The target was a muconolactone isomerase domain-containing protein from Streptomyces regalis.

Target sequence (residues cited without a prefix): MDFLITAGAFKKAGADAYREEEDRVLDELRAEGVVSAAYRRTDGVGVLGFAHGTDLASVKAKLARLPFVAHGFMEFEFVEVVPV

Starting antibody Fv (heavy chain H: and light chain L:, each numbered sequentially): VH: QVQLVQSGAEVKKPGASVKVSCKASGYTFTTSYISWVRQAPGQGIEWMGWIFIEEGITNYAQKVQGRVTMTTDRSTSTAYMDLRSLRSDDTAVYYCARELYDGSGYYDGDDTLDVWGQGTTVTVSS VL: DVVMTQSPLSLPVTLGQPASISCRSSQSLGKGFGPYVFNWFQQRPGQSPRRLIYKVSNRDSGVPDRFSGSGSGTDFTLKISRVEAEDVGFYYCMQDYVGPYTFGGGTKVEIK

Modelled complex:
């Protein structure tokens, strides 16, 4: 299953302590094929990307390894997608 | 109107301490951080640390770790920066500035150092 | 600590002409899902610093549209499309990506 993932809010204070771990975990998720693409919106209102897994629960669990998700700095919204 | 009003200028001798106050008004004090920065005469700006007001959690720059204490009084909406064991190179204008605490970091909203106090000159001389 | 290097240090400009200030960070800013964490401040003579630009390119409230910010990775730029007399002062870049927060050394803008 494939998902568009979006995040439009971010609680910045304190996140700087987790930035290195966040980057490392994101690299792991890319290598595992869980995250295939990530983009920053040019209008400044958020980020979006594509995530993959067996089902929504498993993708959410994998993304929850990200310190920014785990510690509540950000939260993803999910929309299931299929190829055109 | 959001304001940060700081205490007046201080003249100190080396080895003394100084405590600078920063009174906030016009917004909810407990939903913010207060950062303290300083600017030595003719020099750039140096960040000293922040305090997260709701929880009293602090983060100090390594250069001042062990000499600085940042506190608040929620009943008066006032933040304090206490710098001990003063040296002549601590001579600077000290500013408080707020950082808003909310979940809208991607929106056309506020975050780091959007409102500044007027500054407090601290002179350390023998 | 992330080192922020501004260029030029002094920028004399003619009224009505464009101005450009560069800032380079010692490491990439804005990798991953978090927002860009790069800001520009103006300090007019005798005043406290004022935030101009946050998150690389967003103008703060009340900042004229002649100010624009851009950049990514390690290279960031503040542009003033037409310099006015009130733009005299110092300009500082700042990163709040990795603690401690660090500022550039400043750029003095003056009218010649």
């Amino acid at each position: 299953m494939d998902f568009l993932i979006t995040a439009g809010a971010f609680k910045k204070a304190g996140a700087d302590a987790y930035r290195e771990e966040e980057d490392r975990v994101l690299d792991e998720l890319r290598a595992e094929g869980v995250v295939s693409a990530a983009y920053r919106r040019t209008d400044g209102v958020g980020v979006l990307g594509f995530a993959h897994g067996t089902d929504l629960a498993s993708v959410k669990a994998k993304l929850a390894r990200l310190p920014f998700v785990a510690h509540g700095f950000m939260e993803f919204e999910f929309v299931e997608v299929v190829p055109v | 109107q959001v304001q940060l009003v700081q205490s007046g200028a201080e003249v100190k001798k080396p080895g003394a301490s100084v405590k600078v106050s920063c009174k906030a008004s016009g917004y909810t004090f407990t939903t913010s951080y207060i950062s303290w920065v300083r600017q030595a005469p003719g020099q750039g700006i140096e960040w000293m640390g922040w305090i997260f007001i709701e929880e009293g959690i602090t983060n100090y720059a390594q250069k001042v770790q062990g000499r600085v204490t940042m506190t608040t009084d929620r009943s008066t909406s006032t933040a304090y920066m206490d710098l001990r064991s003063l040296r002549s190179d601590d001579t600077a204008v000290y500013y408080c500035a707020r950082e808003l605490y909310d979940g809208s970091g991607y929106y056309d909203g506020d975050d780091t150092l959007d409102v500044w106090g007027q500054g407090t000159t601290v002179t350390v001389s023998s | 600590d992330v080192v922020m290097t501004q260029s030029p240090l002094s920028l004399p400009v003619t009224l009505g002409q464009p101005a450009s200030i560069s800032c380079r960070s010692s490491q990439s800013l804005g990798k991953g899902f978090g927002p860009y964490v790069f800001n520009w401040f103006q300090q007019r003579p005798g005043q406290s610093p004022r935030r101009l630009i946050y998150k690389v390119s967003n103008r703060d409230s009340g900042v004229p549209d002649r100010f624009s910010g851009s950049g990514s990775g390690t290279d960031f730029t503040l542009k003033i499309s037409r310099v006015e007399a009130e733009d005299v002062g110092f300009y500082y870049c700042m990163q709040d990506y990795v603690g401690p927060y660090t500022f550039g050394g400043g750029t003095k803008v003056e009218i010649k």

All structures and shifts in binding described here were computed from predicted interfaces, and none was measured.

## Step 1

Predicted binding was reduced after H:D102E, H:Y107F, H:L113G and L:F38S. Of the four original residues, only H:Y107 in CDR-H3 had a steady target contact, resting against G8. The variant could not be placed reliably on the target, so the loss could not be traced to any one change. The starting design remained the parent sequence.

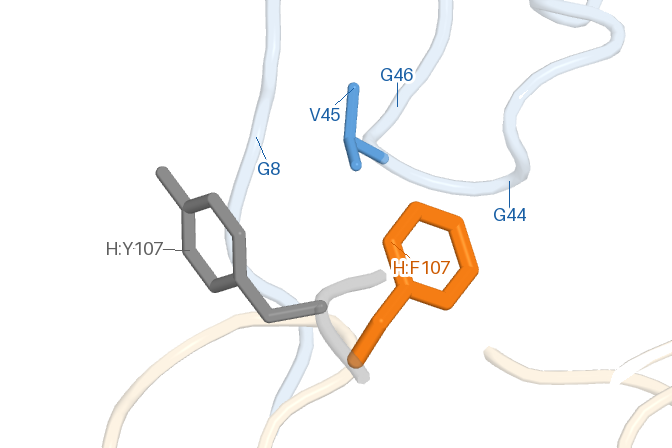
H:Y107F is superimposed on the parent pose near G8, G44, V45 and G46, with the old side chain gray, the new one orange and target residues blue. Dashes in these pictures mark polar contacts in a single prediction; some don't hold up in repeat predictions, and the text doesn't count them.

## Step 2

The variant carrying H:W50N, H:E99M, L:P35W and L:Y97N was predicted to bind far less tightly than the parent sequence. Previously, H:E99 had formed a salt bridge with K12, L:P35 had lain against F10, and L:Y97 had contacted R19 and hydrogen-bonded to D23, while H:W50 only grazed G14. No dependable pose emerged. Methionine cannot pair with the charge of K12, which was one plausible cost among several.

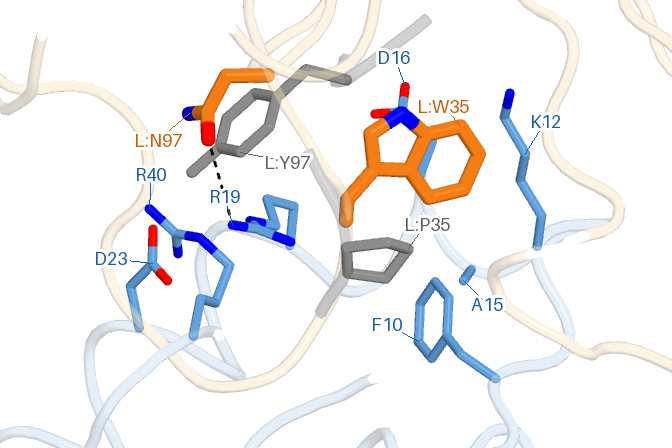
L:P35W and L:Y97N are shown with target residues including F10, R19 and D23.

## Step 3

The H:Y106R mutant looked like an improvement in the model. The tyrosine in CDR-H3 had packed against G8, whereas the arginine only brushed G8, A9 and F10. These lighter contacts did not explain the gain, although they suggested that an aromatic ring was dispensable here. H:Y106R was carried forward into the parent sequence.

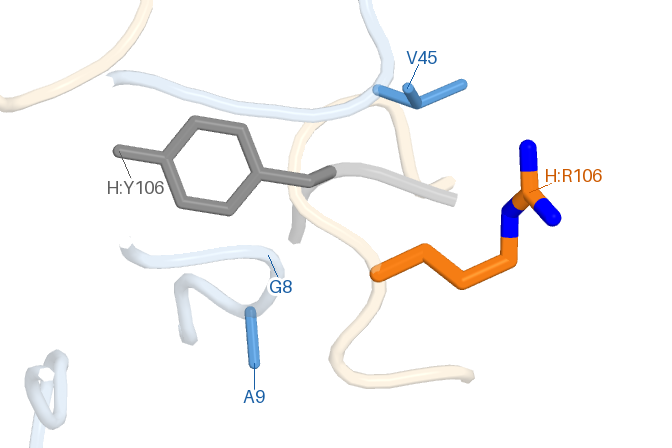
H:Y106R is shown near G8, A9 and V45, with the two designs superimposed.

## Step 4

Computed binding improved after H:S104R, L:K31R, L:Y36F and L:Y97D. In CDR-L3, packing between L:Y97 and R19 gave way to a salt bridge from L:D97, matching that helical arginine with an opposite charge. L:R31 kept the salt bridge to D27 that the lysine had made in the parent, but not its packing against D23. L:F36 lay against R40 as the tyrosine had, and position H:104 made no steady contact in either form.

Elsewhere, H:Y107 exchanged a contact with V45 for one with A7, and H:G105 lost its backbone hydrogen bond to F10. This step alone could not apportion the gain, and all four changes were carried forward.

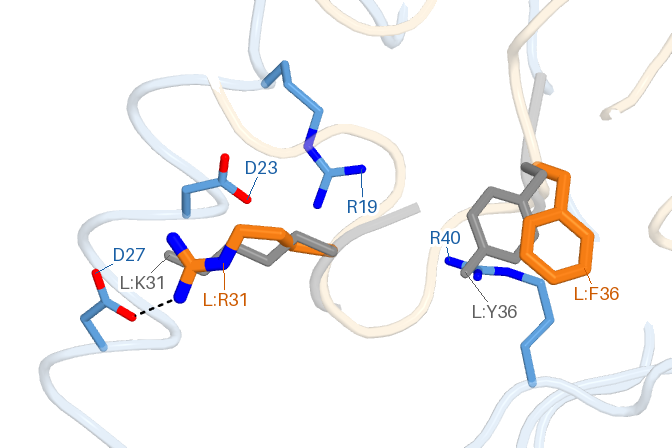
L:K31R and L:Y36F are shown with R19, D23, D27 and R40.

## Step 5

The H:Y107F variant was modelled as binding less tightly than the parent sequence. Phenylalanine preserved the ring's contacts with G8, A9, F10, G46 and V47 but no longer reached A7. Because the two side chains differ only by a hydroxyl, that group probably helped the ring fit against these loops and strands, although no hydrogen bond from it was seen.

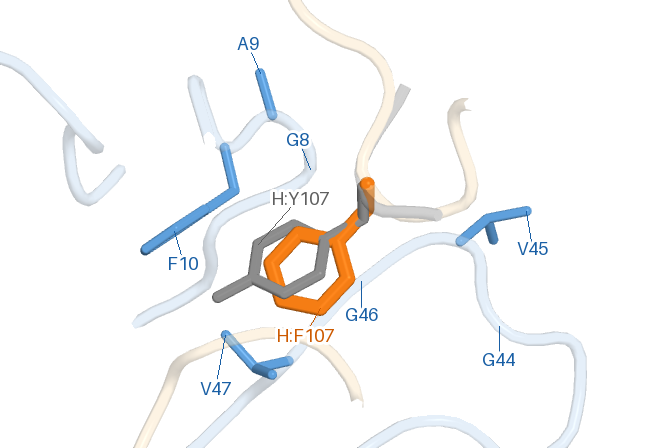
H:Y107F is shown beside target segments G8 to F10 and G44 to V47.

## Step 6

In the predictions, L:G34P looked like a large setback. The backbone of this CDR-L1 glycine had hydrogen-bonded to R40, and the variant had no reliable placement. Proline restricts the backbone to a narrow range of angles, so it may have prevented the loop shape that presented this bond.

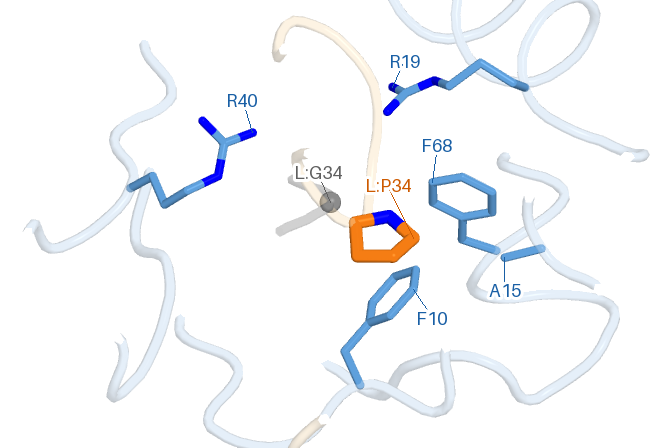
L:G34P is superimposed on the parent pose near F10, A15, R19, R40 and F68.

## Step 7

Predicted binding fell sharply after L:G30D, L:G32D, L:F33W and L:V37I. Both glycines had made backbone hydrogen bonds to R40, and L:F33 had sat among the target's I5, L26, V35, A38, V47, M74 and F76. L:V37 had no steady contact. The model found no convincing pose. Acidic groups near R40 might seem attractive, but replacing the glycines could have distorted the loop, and the larger ring could have crowded the hydrophobic pocket.

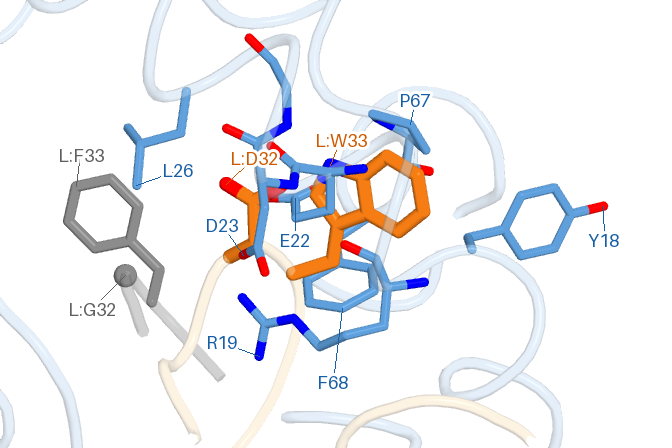
L:F33W and L:G32D are superimposed on the parent pose near target residues including R19, E22, D23 and L26.

## Step 8

The complex with the H:G105Y, L:G30W, L:G32F and L:D97S variant was predicted to be much weaker than that of the parent sequence. The changes put bulky rings on two glycines that had bonded to R40 and removed the charge paired with R19. H:G105 had only skimmed A9 and F10. With no trustworthy pose, crowding in CDR-L1 and loss of the salt bridge remained possible causes that could not be separated.

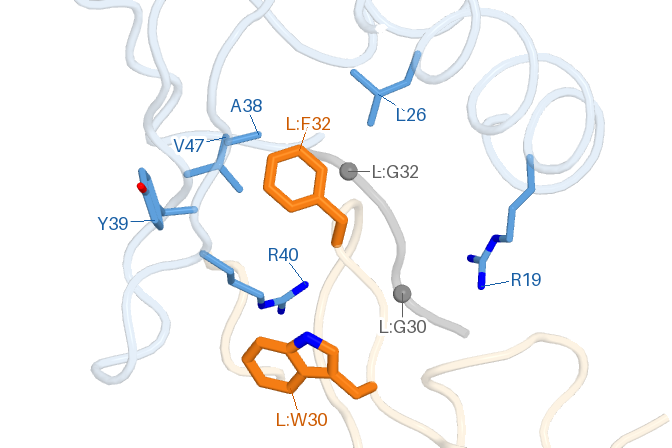
L:G32F and L:G30W are shown with target residues R19, L26, A38, Y39, R40 and V47.

## Step 9

The H:Y33D mutant appeared to lose ground in the model. The CDR-H1 tyrosine had packed against A13 and hydrogen-bonded to its backbone, while aspartate hardly reached that residue. The shorter, charged side chain was probably a poor substitute for a ring lying against alanine. The backbone bond between H:G105 and F10 returned but did not compensate.

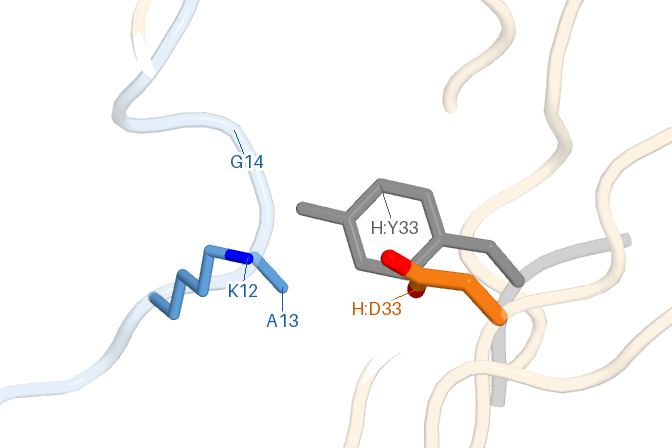
H:Y33D is shown with K12, A13 and G14.

## Step 10

Modelled binding was greatly reduced after H:F52Y, L:F33I, L:F36W and L:V98R. In the parent, H:F52 had contacted A13, L:F33 had occupied the hydrophobic pocket, L:F36 had rested on R40 and L:V98 had lightly touched R19. The variant's position on the target was uncertain. Isoleucine may have filled the pocket poorly, and the new arginine may have been repelled by R19, but neither change was tested alone.

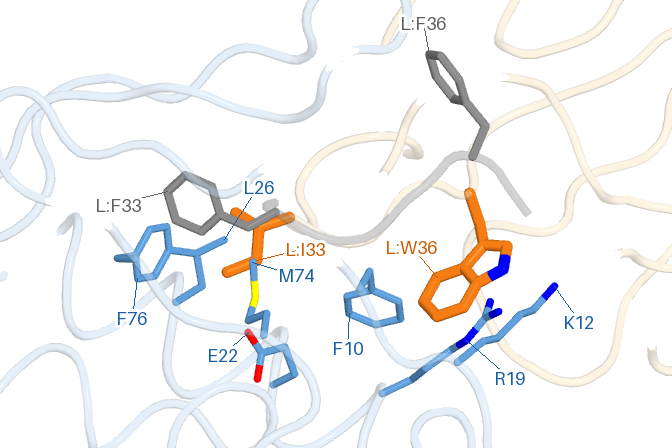
L:F33I and L:F36W are shown with target residues including F10, L26, M74 and F76.

## Step 11

The variant with H:Y101H, H:D110Y, H:T112P and L:G30E was expected to bind far less tightly than the parent sequence. L:E30 made only marginal contact with R40 in place of the glycine's backbone hydrogen bond, and neighboring L:R31 lost its salt bridge to D27. In CDR-H3, H:H101 lost a faint contact with K11, H:Y110 gained packing against K12, and position H:112 had no steady contact before or after. H:G105 regained its bond to F10. Disturbance of CDR-L1 was a plausible contributor, though not an isolated one.

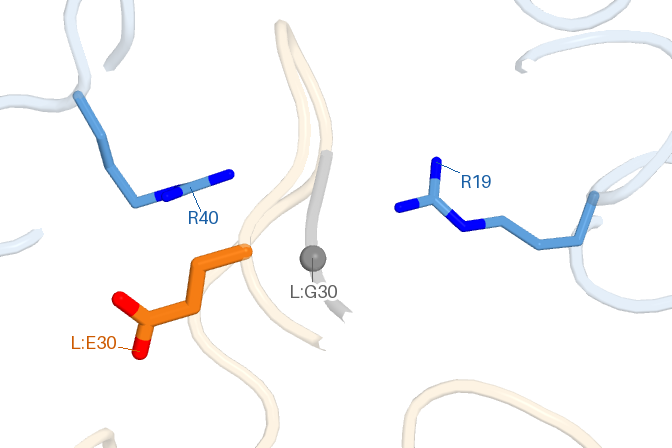
L:G30E is shown with R19 and R40.

## Step 12

The mutant combining H:Y33D, H:D110S, L:R31G and L:G34L looked much poorer in the predictions. The replaced residues had supplied the H:Y33 contacts with A13, the L:R31 salt bridge with D27 and the L:G34 bond to R40, whereas H:D110 had no steady partner. No reliable complex was obtained. H:Y33D had already been unfavorable alone, and the larger loss here suggested an added cost from the other changes.

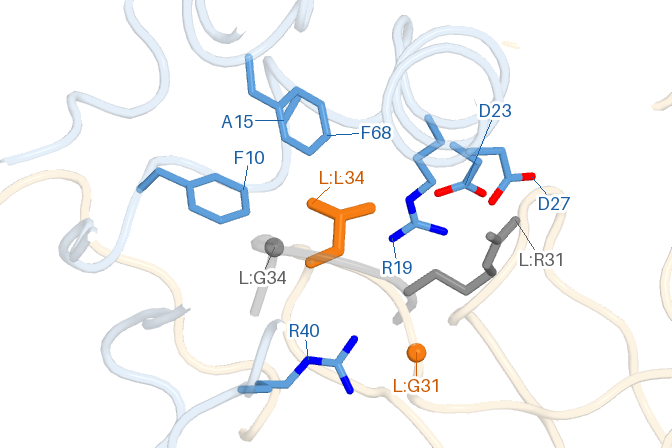
L:G34L and L:R31G are shown with target residues including F10, R19, D23, D27 and R40.

## Step 13

Predicted binding was essentially unchanged after H:G105H. Where glycine had only grazed A9 and F10, histidine packed against A9 and formed a backbone-to-backbone hydrogen bond with F10. The added contacts brought no net benefit, perhaps because accommodating a side chain there carried its own cost. The parent sequence kept its glycine.

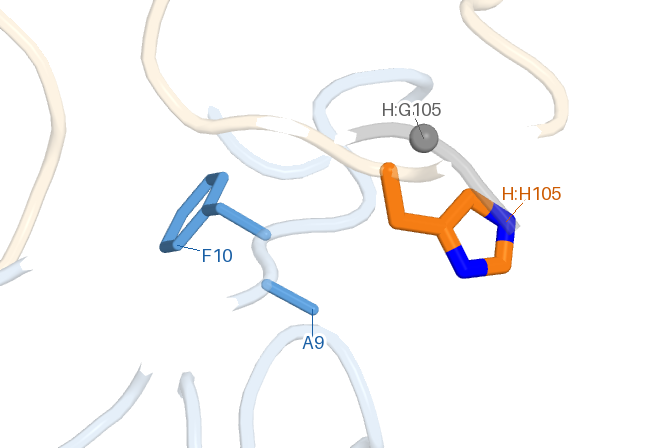
H:G105H is shown with A9 and F10.

## Step 14

The L:F33W variant was computed to bind far more weakly than the parent sequence. Phenylalanine had been enclosed by the target's I5, L26, V35, A38, V47, M74 and F76, and with tryptophan the model no longer settled on a pose. The pocket probably could not accept the larger indole. This single change was sufficient for a large loss, so it may also have contributed to the result of step 7.

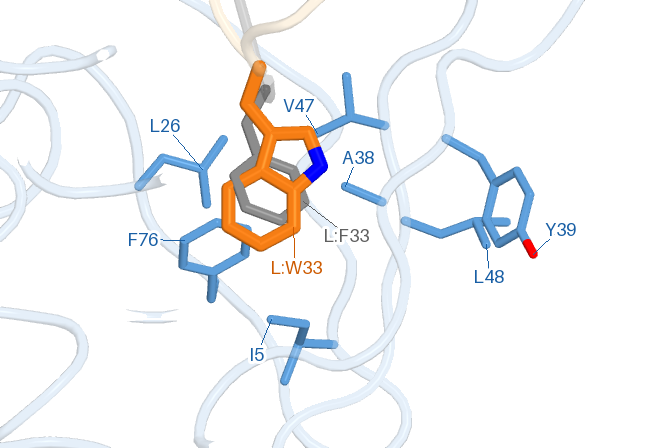
L:F33W is shown with target residues I5, L26, A38, Y39, V47, L48 and F76.

## Step 15

In the model, L:R31W amounted to a major setback. The salt bridge with D27 was replaced by packing against R19, E20 and D23 and a backbone hydrogen bond to R40, while L:G30 lost its own bond to R40. New contacts also joined L:G32 to D23, L:F33 to target L66 and L:N58 to the backbone of T42. Despite these additions, a neutral ring apparently suited the acidic stretch of this helix less well than a flexible cation did.

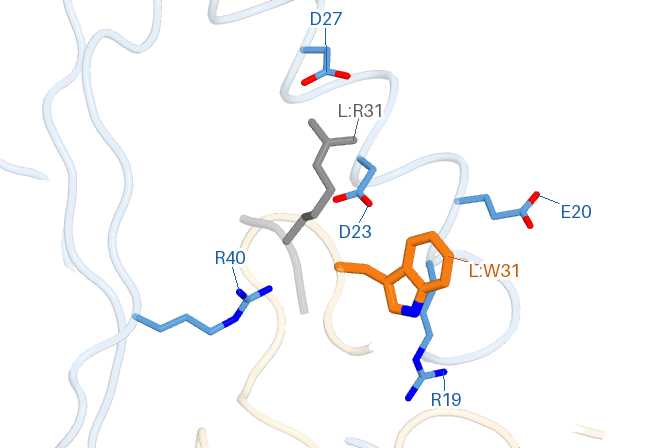
L:R31W is shown with R19, E20, D23, D27 and R40.

## Step 16

Computed binding declined after H:G105Y. Tyrosine packed against A9 and F10, which glycine had scarcely touched, and restored the backbone hydrogen bond to F10. The contacts did not account for the decline. Since histidine had been neutral with the same bond, the larger ring may have imposed more strain than its packing repaid.

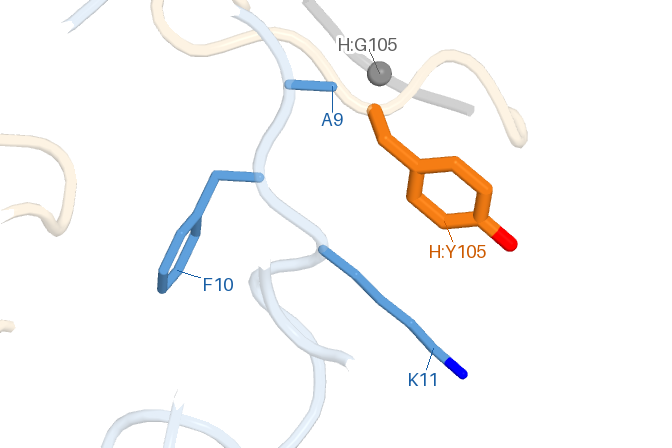
H:G105Y is shown with A9, F10 and K11.

## Step 17

The L:D97Y variant was predicted to bind less tightly than the parent sequence. Restoring the original tyrosine traded the R19 salt bridge for packing against R19, E20 and D23 and a hydrogen bond to D23. L:G32 also gained a backbone bond to D23, and L:F33 reached target L66. This reversal isolated one change from step 4 and suggested that charge pairing with R19 was worth more than the ring's broader contact.

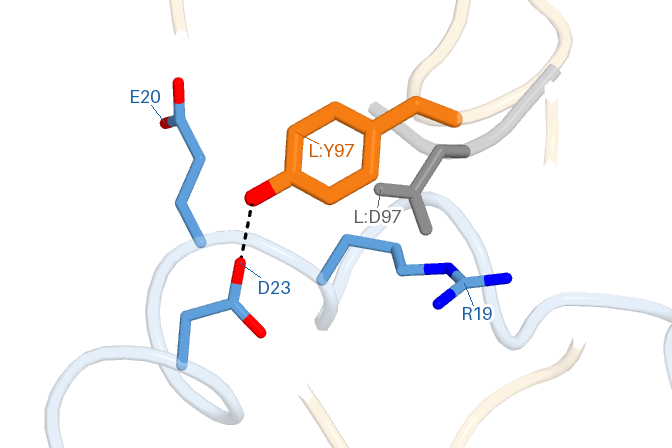
L:D97Y is shown with R19, E20 and D23.

## Step 18

The L:P100K mutant emerged as a predicted improvement. Neither proline nor lysine at this CDR-L3 position contacted the target steadily, so the effect was probably indirect, perhaps through a change in loop shape. Nearby L:V98 gained packing against F10, and L:F33 against target L66. The gain came even though L:R31 lost its salt bridge to D27 and approached the like-charged R19. The change was retained.

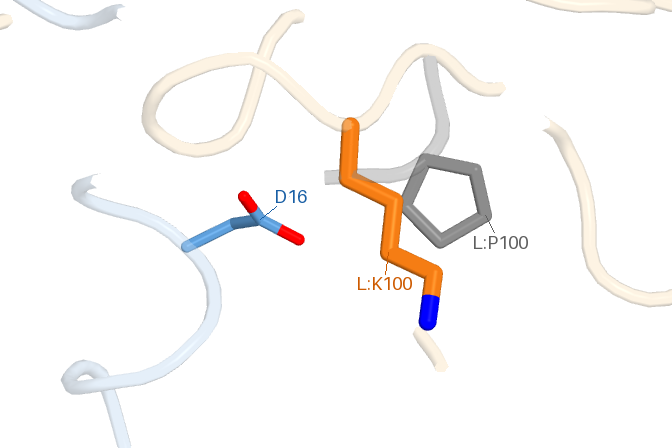
L:P100K is shown near D16, with the two designs superimposed.

## Final design and target preferences

The best design came from step 18 and carried H:S104R, H:Y106R, L:K31R, L:Y36F, L:Y97D and L:P100K. It was predicted to bind far better than the starting Fv, and its interface was modelled with confidence.

Final sequence: VH: QVQLVQSGAEVKKPGASVKVSCKASGYTFTTSYISWVRQAPGQGIEWMGWIFIEEGITNYAQKVQGRVTMTTDRSTSTAYMDLRSLRSDDTAVYYCARELYDGRGRYDGDDTLDVWGQGTTVTVSS VL: DVVMTQSPLSLPVTLGQPASISCRSSQSLGRGFGPFVFNWFQQRPGQSPRRLIYKVSNRDSGVPDRFSGSGSGTDFTLKISRVEAEDVGFYYCMQDDVGKYTFGGGTKVEIK

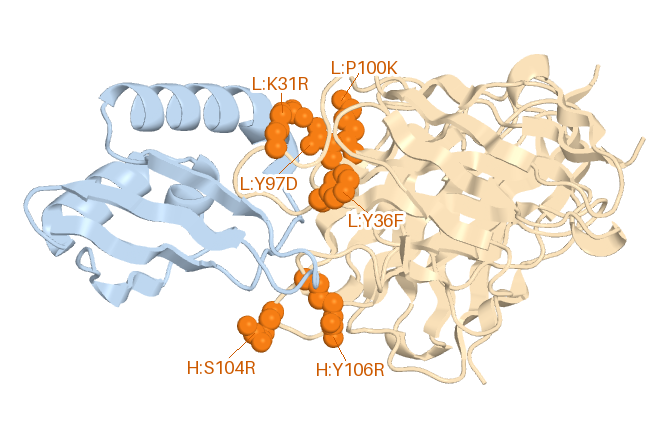
The final complex is shown with the target pale blue, the binder pale orange and side chains that differ from the start as orange spheres.

The predictions favored a CDR-L1 that placed phenylalanine at L:33 in the target pocket lined by L26, A38, V47, L66, M74 and F76. Glycines at L:30, L:32 and L:34 offered their backbones to R40, while L:P35 rested on F10 and an aromatic ring at L:36 on R40. On the heavy chain, tyrosine was preferred at H:107, against A7 to F10, G46 and V47, and at H:33, against K12 and A13.

Around these contacts, the predictions favored complementary charges: aspartate at L:97 for R19, and a cation at L:31 for the helix acids, with D23 its partner in the final model. That model also paired H:E99 and L:D96 with K12, and H:E55 with K11. Arginine at H:106 and lysine at L:100 helped despite little or no direct contact.

The model disfavored tryptophan at L:31 or L:33, tyrosine at H:105, and every variant that replaced one of the three CDR-L1 glycines, although only L:G34 was changed alone. Extra contacts from larger rings did not improve predicted binding, which was better served by a close pocket fit, an intact glycine-rich loop and matched charges.